# A nanobody against an Abi-like protein

The target is an Abi-like protein from Fusobacteriales: MIMVRDEFLTFKEQVKLFKDRGMIITDEEKAEKVLQFINYYKLKECSLPYFKNGQYIQDITFDEILTRFYENKNLRINLLRLTEKVEISLKTKFSYLIGEKFGAYGYLDFYK

The starting nanobody, numbered sequentially: EVQLVESGGGLVQAGGSLRLSCVASGISSLSSNMAWYRQPPGNERDWVATIYEVGSDYADSVKGRFTVSRDNAKNTLYLQMNSLEPEDTATYYCWDLKRRIWGQGTLVTVSS

The predicted pose of the binder on its target:
Amino acid sequence: MIMVRDEFLTFKEQVKLFKDRGMIITDEEKAEKVLQFINYYKLKECSLPYFKNGQYIQDITFDEILTRFYENKNLRINLLRLTEKVEISLKTKFSYLIGEKFGAYGYLDFYK
Amino acid sequence: EVQLVESGGGLVQAGGSLRLSCVASGISSLSSNMAWYRQPPGNERDWVATIYEVGSDYADSVKGRFTVSRDNAKNTLYLQMNSLEPEDTATYYCWDLKRRIWGQGTLVTVSS
């Protein structure tokens, strides 16, 4: 659901608004279908670097913004995967060091 | 022969409100895409707001305080300005994006 100054916009109206702002959209029906699955505000956010004084510049297209959206999403997913691998590695090394130094129950000896 | 004429400017105290009007002559209707700009004394014109067939956009400095609207039956573009600040002092112009014509401007002065 999209609110523009407290007004609801249909997916067709969302496409119209991108076009009125100067975005080039060659396949409007495809854009409408995409907007059913991707939040309008998330796409608008990806488009902000190309938006000045109420108009899109540099002949930006809907397909270019969509590509930027997926590039940002893929980067975020890859960062989460890397963070998980680092976390597991640190926990494994910590568990190994505790086990090597204090035996299998060295973690519990800490409270003795 | 197409002319845009702004009106409604004047002197107002800080915190006050003012509504500007822009009417077109020589044509049957305003363009779908219309904008407001303002020129502070001694400065360049700054974008204020743009209205489209569906939706509108605002400069960050006026969001939440200014509202752009139109009345197609009266062929009139409006700018409702609330919570005015001295920094809003400027000559306000309407701009027709399609026809690329400026209005003559209306002066707004906001005193402390």

All structures and shifts in binding described here are computed, not measured.

## The CDR2 loop

Does the G55Y mutant gain or lose predicted affinity relative to the starting design, the first baseline? It loses a great deal. The binder's Gly55 has no steady target contact, yet tyrosine leaves no reliable pose. The loop may need glycine's flexibility or small size.

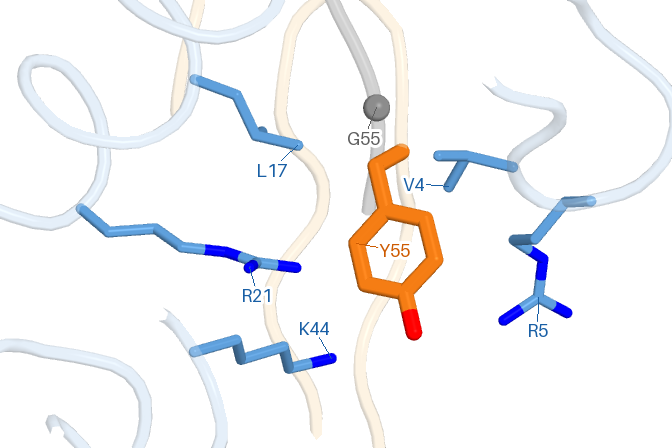
G55Y near the target's Arg5, Leu17 and Arg21, with the old side chain gray, the new one orange and target residues blue. The close-ups each come from a single predicted structure, whose polar contacts are dashed; a bond that most other predictions lack is treated as absent in the text.

Is predicted binding stronger or weaker with T50G and S56N? Much weaker. The binder's Thr50 only grazes the target's Asn53 and Gly54, and its Ser56 grazes Arg5 and Arg21. Such light contacts do not explain why the mutant cannot be placed with confidence.

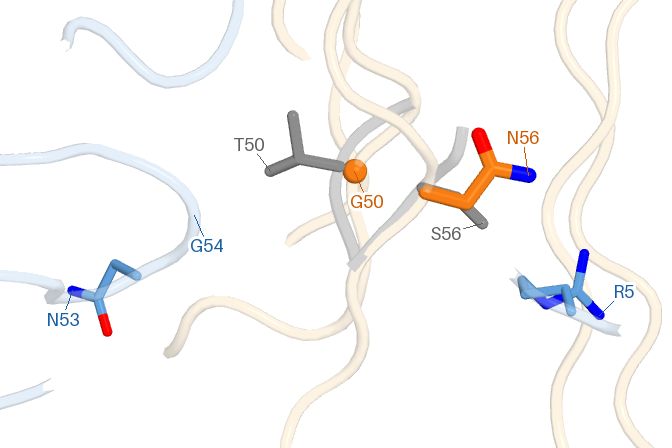
T50G and S56N laid onto the baseline pose, near the target's Arg5, Asn53 and Gly54.

Should V54W count as a predicted downgrade? Yes, a large one. The binder's Val54 rests against the target's Leu9, whereas tryptophan gives no dependable pose. Both are hydrophobic, so the ring's bulk is the likely problem.

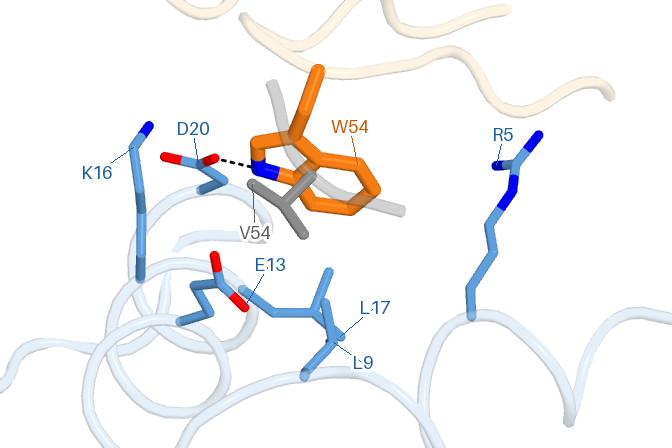
V54W near the target's Leu9, Glu13 and Leu17.

Do Y52K, S56D and Y58S together raise or lower predicted affinity? They lower it sharply, and the pose becomes uncertain. The binder's Tyr52 lies against the target's Leu17, Asp20 and Arg21 and hydrogen-bonds to its Gly54 backbone, while Tyr58 leans on Arg5. Removing both rings probably costs more than replacing the lightly engaged Ser56.

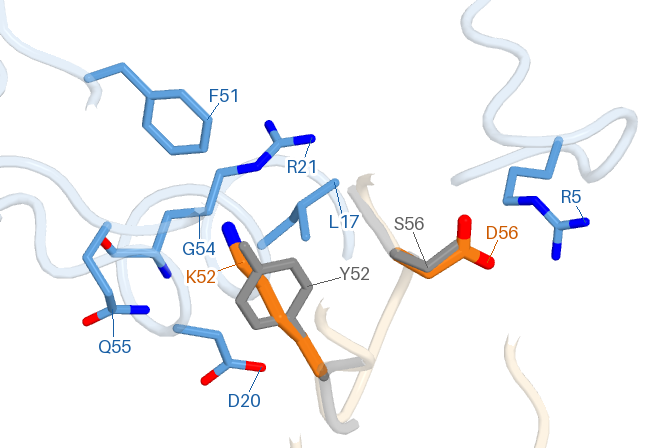
Y52K and S56D laid onto the baseline pose, near the target's Leu17, Asp20, Arg21 and Gly54.

Which word fits the modelled binding of the D57E, Y58W mutant, stronger or weaker? Weaker. The binder's Asp57 forms a salt bridge with the target's Arg21 and touches Phe51, and Tyr58 contacts Arg5. With both side chains enlarged, no convincing pose emerges, and the blame cannot be divided.

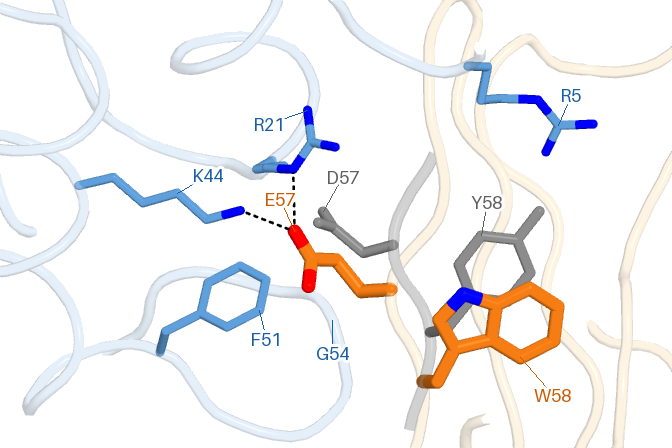
D57E and Y58W near the target's Arg5, Arg21 and Phe51.

## CDR2 and the flanking loops

Is the mutant with E53D, S56L and L97N a step down in predicted binding? No, an upgrade, and it becomes the baseline. Like the glutamate before it, the binder's Asp53 pairs with the target's Lys16 but sits near the like-charged Asp20. Leu56 makes only glancing contact.

In CDR3, Asn97 hydrogen-bonds to the target's Gln55, where leucine only packed. The binder's Ser32 and Asn33 also gain hydrogen bonds, to Asp20 and Gln55 respectively. This polar network may explain the gain, though no single change is isolated.

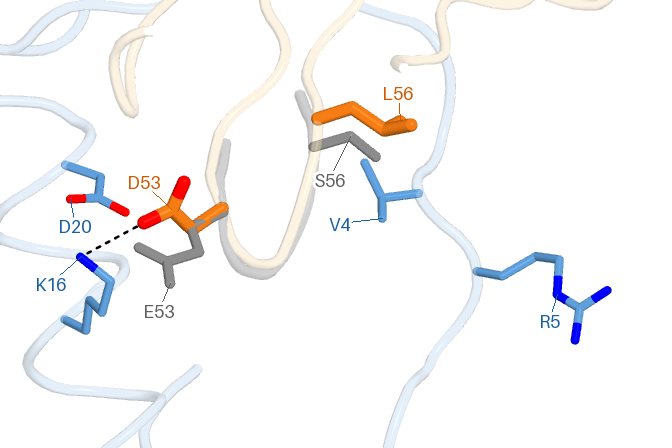
E53D and S56L near the target's Val4, Lys16 and Asp20.

Does combining Y52V and Y58K gain or lose predicted affinity? It loses affinity. The binder's Val52 still meets the target's Asp20 and Arg21, but loses Leu17 and the hydrogen bond to Gly54. Tyr58 now only brushes the target's Met1, and Lys58 holds no contact, so the shortened residue 52 is the likelier cause. New contacts from the binder's Thr50 and Asp57 do not compensate.

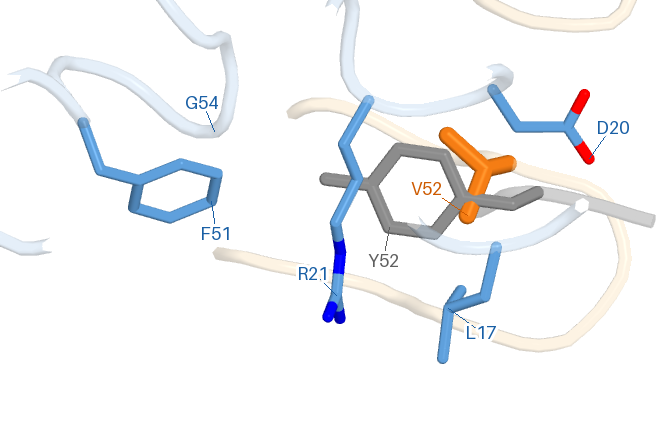
Y52V near the target's Leu17, Asp20, Arg21 and Gly54.

Is binding predicted to be stronger or weaker with D57E alone? Neither; it is about equal, and the baseline stays. Glutamate keeps the target's Arg21 and Phe51 as partners and adds its Gly54. However, the pose moves, and the binder's Asp53 and Val54 stop packing against Lys16 and Leu9. Either acid seems to serve.

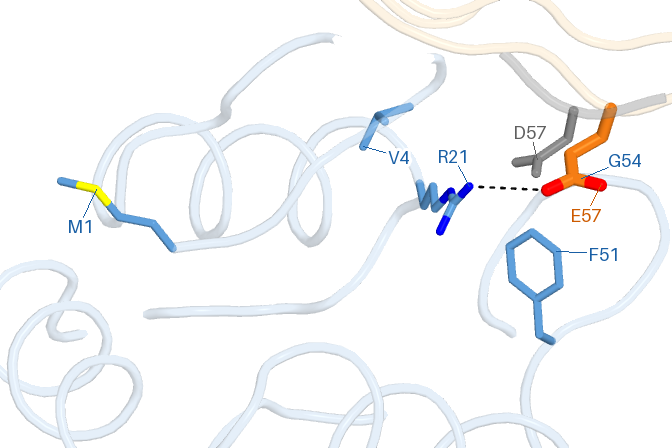
D57E near the target's Arg21, Phe51 and Gly54.

Would N33I be a downgrade in the prediction? Yes. In CDR1, Asn33 hydrogen-bonds to the target's Asp20 backbone and Gln55. Isoleucine's hydrocarbon side chain can only rest against Asp20. The binder shifts, gaining some packing but losing hydrogen bonds from its Ser32, Trp47 and Tyr52, which suggests that a polar residue here helps hold it in register.

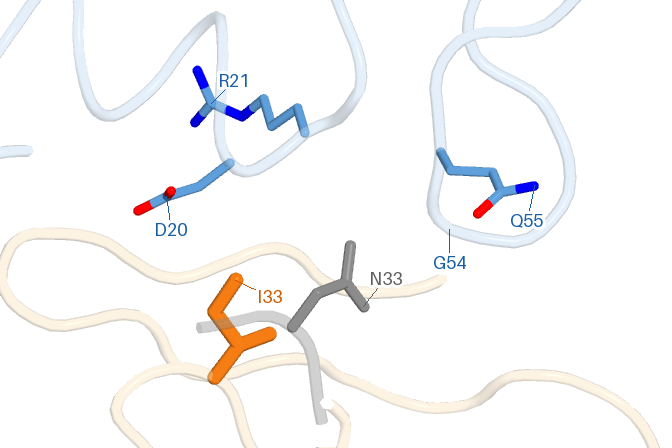
N33I near the target's Asp20 and Gln55.

## Around the target's Lys16 and Leu17

Do D53F and L56T bring a predicted gain or loss of affinity? A gain, and both join the baseline. The binder's Phe53 gives up the salt bridge to the target's Lys16, but in an adjusted pose it covers Lys16, Leu17 and Asp20, and its backbone hydrogen-bonds to Asp20. Thr56 has no lasting contact, where leucine had little. Broader packing and relief of the repulsion from Asp20 plausibly account for the gain, although the changes come as a pair.

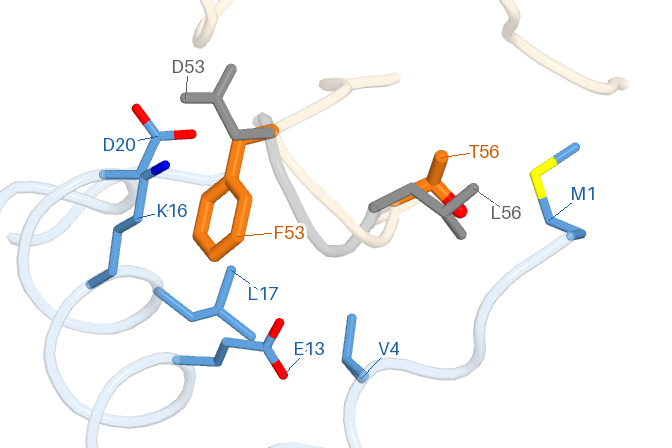
D53F and L56T near the target's Val4, Lys16, Leu17 and Asp20.

Does Y52F make computed binding stronger or weaker? Far weaker, with no trustworthy pose. The binder's Tyr52 touches the target's Leu17, Asp20, Arg21 and Gly54. Phenylalanine lacks only the hydroxyl, so the hydrogen bond to the Gly54 backbone appears to be an anchor.

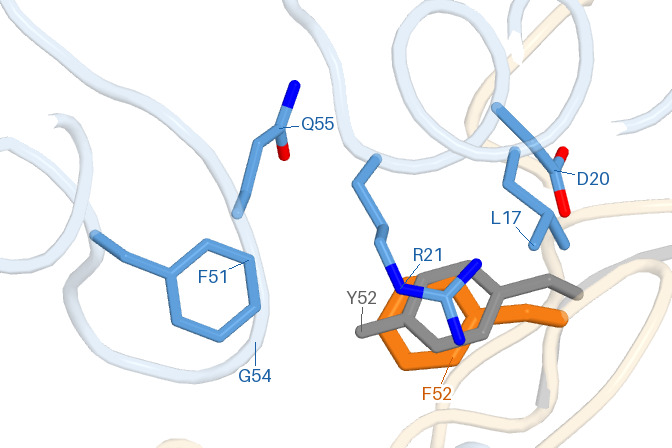
Y52F near the target's Leu17, Arg21 and Gly54.

Is F53Y a predicted step down from the baseline? Yes, a steep one. The binder's Tyr53 keeps the target's Lys16 and the backbone hydrogen bond to Asp20, but the pose changes and packing against Leu17 and Asp20 disappears. The extra hydroxyl may be too bulky or too polar for this spot.

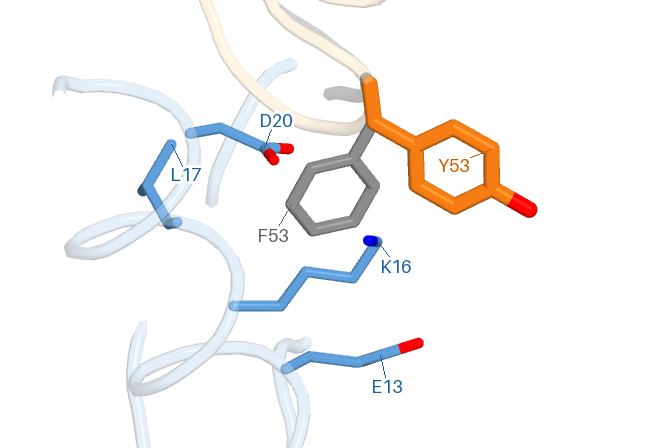
F53Y near the target's Lys16, Leu17 and Asp20.

Does the F53E, T56A mutant gain or lose modelled affinity? It loses affinity. Of phenylalanine's partners, the binder's Glu53 retains only the target's Lys16, without a salt bridge. The binder's Ser32 also loses its bond to Asp20, and Tyr52 leaves Leu17, although Thr50 gains contacts. Neither residue at 56 engages the target, which points to the missing ring.

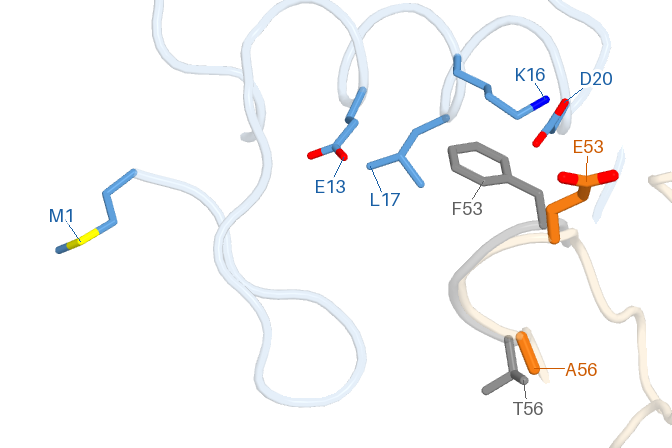
F53E and T56A near the target's Lys16, Leu17 and Asp20.

## Around the target's Asp20 and Arg21

Should we expect stronger or weaker binding from S32K? Much weaker. The binder's Ser32 hydrogen-bonds to the target's Asp20. Lysine could in principle pair with that acid, but it yields no reliable pose, perhaps because it is too long or is repelled by the target's Lys16.

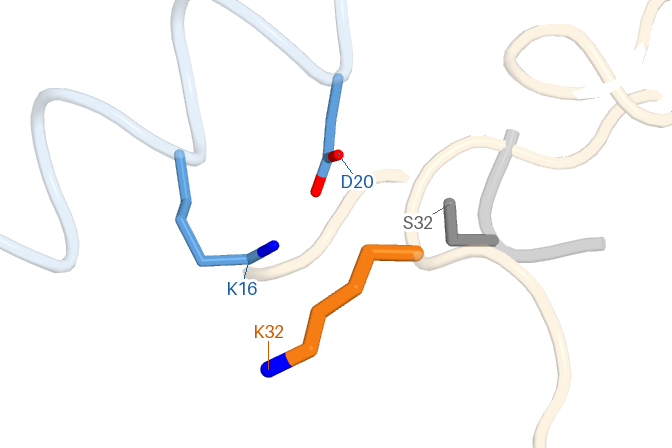
S32K near the target's Lys16 and Asp20.

Does S32Y count as a predicted downgrade? Yes, a severe one, again without a settled pose. Tyrosine keeps a hydroxyl but carries it much farther from the backbone than serine does. Taken with lysine, this suggests that reaching the target's Asp20 from here calls for a short side chain.

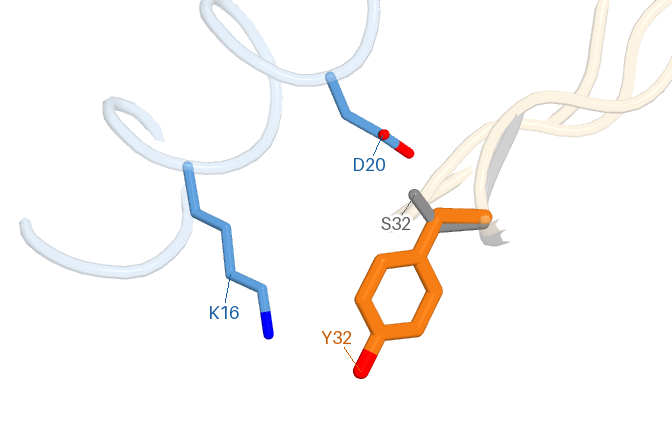
S32Y laid onto the baseline pose, near the target's Lys16 and Asp20.

Do Y52F, D57S and Y58D together gain or lose predicted affinity? They lose heavily. In a displaced pose, the binder's Phe52 keeps the target's Asp20 and Arg21 but loses Leu17 and Gly54. Ser57 touches Phe51 but cannot form the salt bridge to Arg21, and residue 58 has no steady contact before or after. Y52F alone already causes a large predicted loss, so the cost of the other changes is unclear.

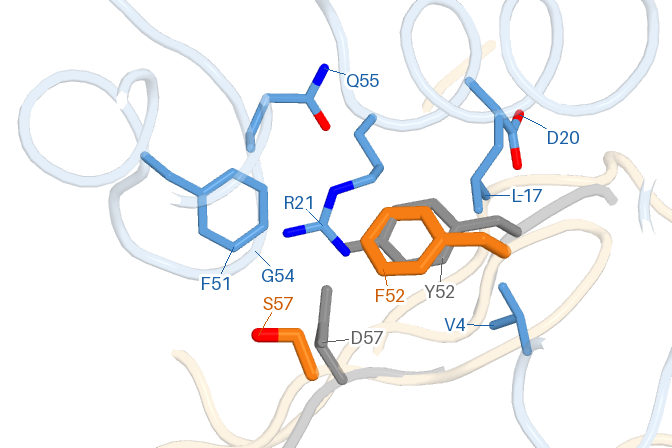
Y52F and D57S near the target's Leu17, Arg21, Phe51 and Gly54.

Is modelled binding stronger or weaker with K98Y? Stronger, and the change is kept. Despite its opposite charge, the binder's Lys98 hardly reaches the target's Asp20, whereas Tyr98 hydrogen-bonds to it. The stiffer side chain may present its donor more steadily.

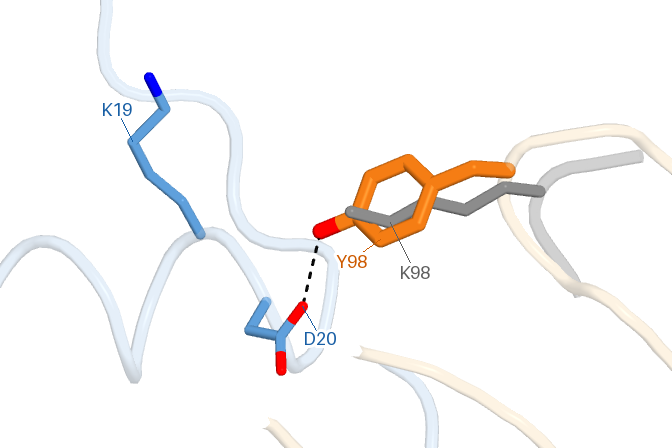
K98Y near the target's Lys19 and Asp20.

Is N33S predicted to be a downgrade? No, an upgrade that carries forward. The binder's Ser33 preserves the hydrogen bonds to the target's Asp20 backbone and Gln55, and also nestles against Asp20. The binder's Ser32 gains a bond to Lys16, Phe53 trades packing on Asp20 for Leu9, and Asn97 now rests against Gln55 without its hydrogen bond. A smaller polar residue seems to allow a closer fit.

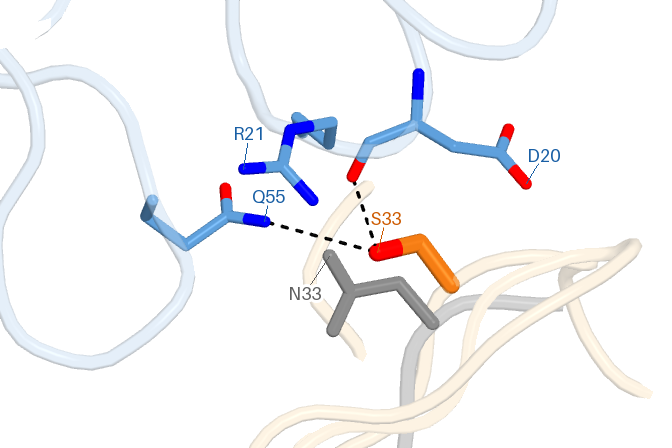
N33S near the target's Asp20 and Gln55.

Does F53L gain or lose computed affinity? It loses a great deal. The binder's Phe53 spans the target's Leu9, Glu13, Lys16 and Leu17, while leucine keeps no steady contact. New contacts from the binder's Thr56 to Arg5 and Asp57 to Phe51 do not make up for it. Hydrophobicity alone appears insufficient without the ring's reach and flat face.

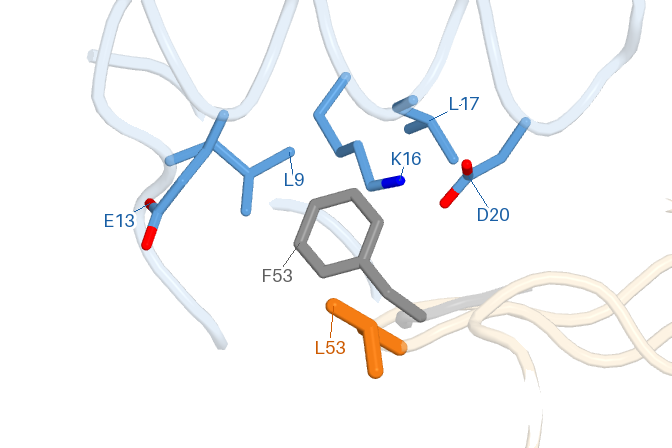
F53L near the target's Leu9, Glu13, Lys16 and Leu17.

## The whole interface

The best design carries N33S, E53F, S56T, L97N and K98Y relative to the start. It is predicted to bind far better, with a confidently modelled interface.

Its sequence is: EVQLVESGGGLVQAGGSLRLSCVASGISSLSSSMAWYRQPPGNERDWVATIYFVGTDYADSVKGRFTVSRDNAKNTLYLQMNSLEPEDTATYYCWDNYRRIWGQGTLVTVSS

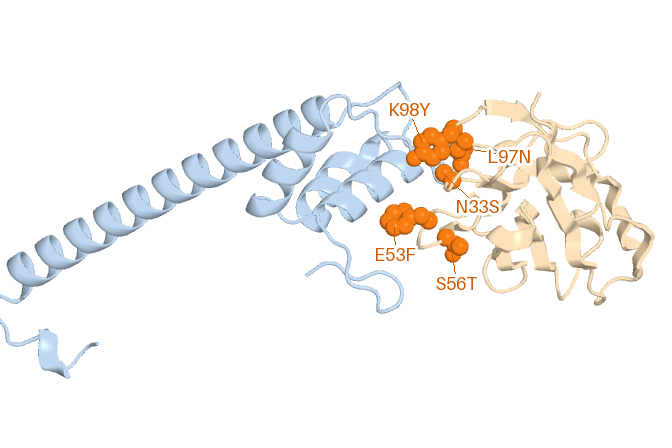
The final complex, with the target pale blue, the binder pale orange and side chains that differ from the start as orange spheres.

The predictions favor surrounding the target's Asp20 with uncharged hydrogen-bonding groups: small serines at binder positions 32 and 33, and tyrosine at 98. In CDR2 they favor Tyr52, whose hydroxyl reaches the target's Gly54 backbone, and Phe53 across Leu9, Glu13, Lys16 and Leu17. The binder's compact Val54 covers the target's Val4 and Leu9, and an acid at 57 pairs with Arg21. The binder's framework Trp47 meets the target's Asn53 and Gly54, and its Asn97 meets Gln55, though neither is tested alone.

The predictions argue against long side chains at binder position 32, isoleucine at 33, bulky rings at 54 or 55, and loss of the hydroxyl at 52. At 53, tyrosine, leucine and the acids all appear to be poorer choices than phenylalanine.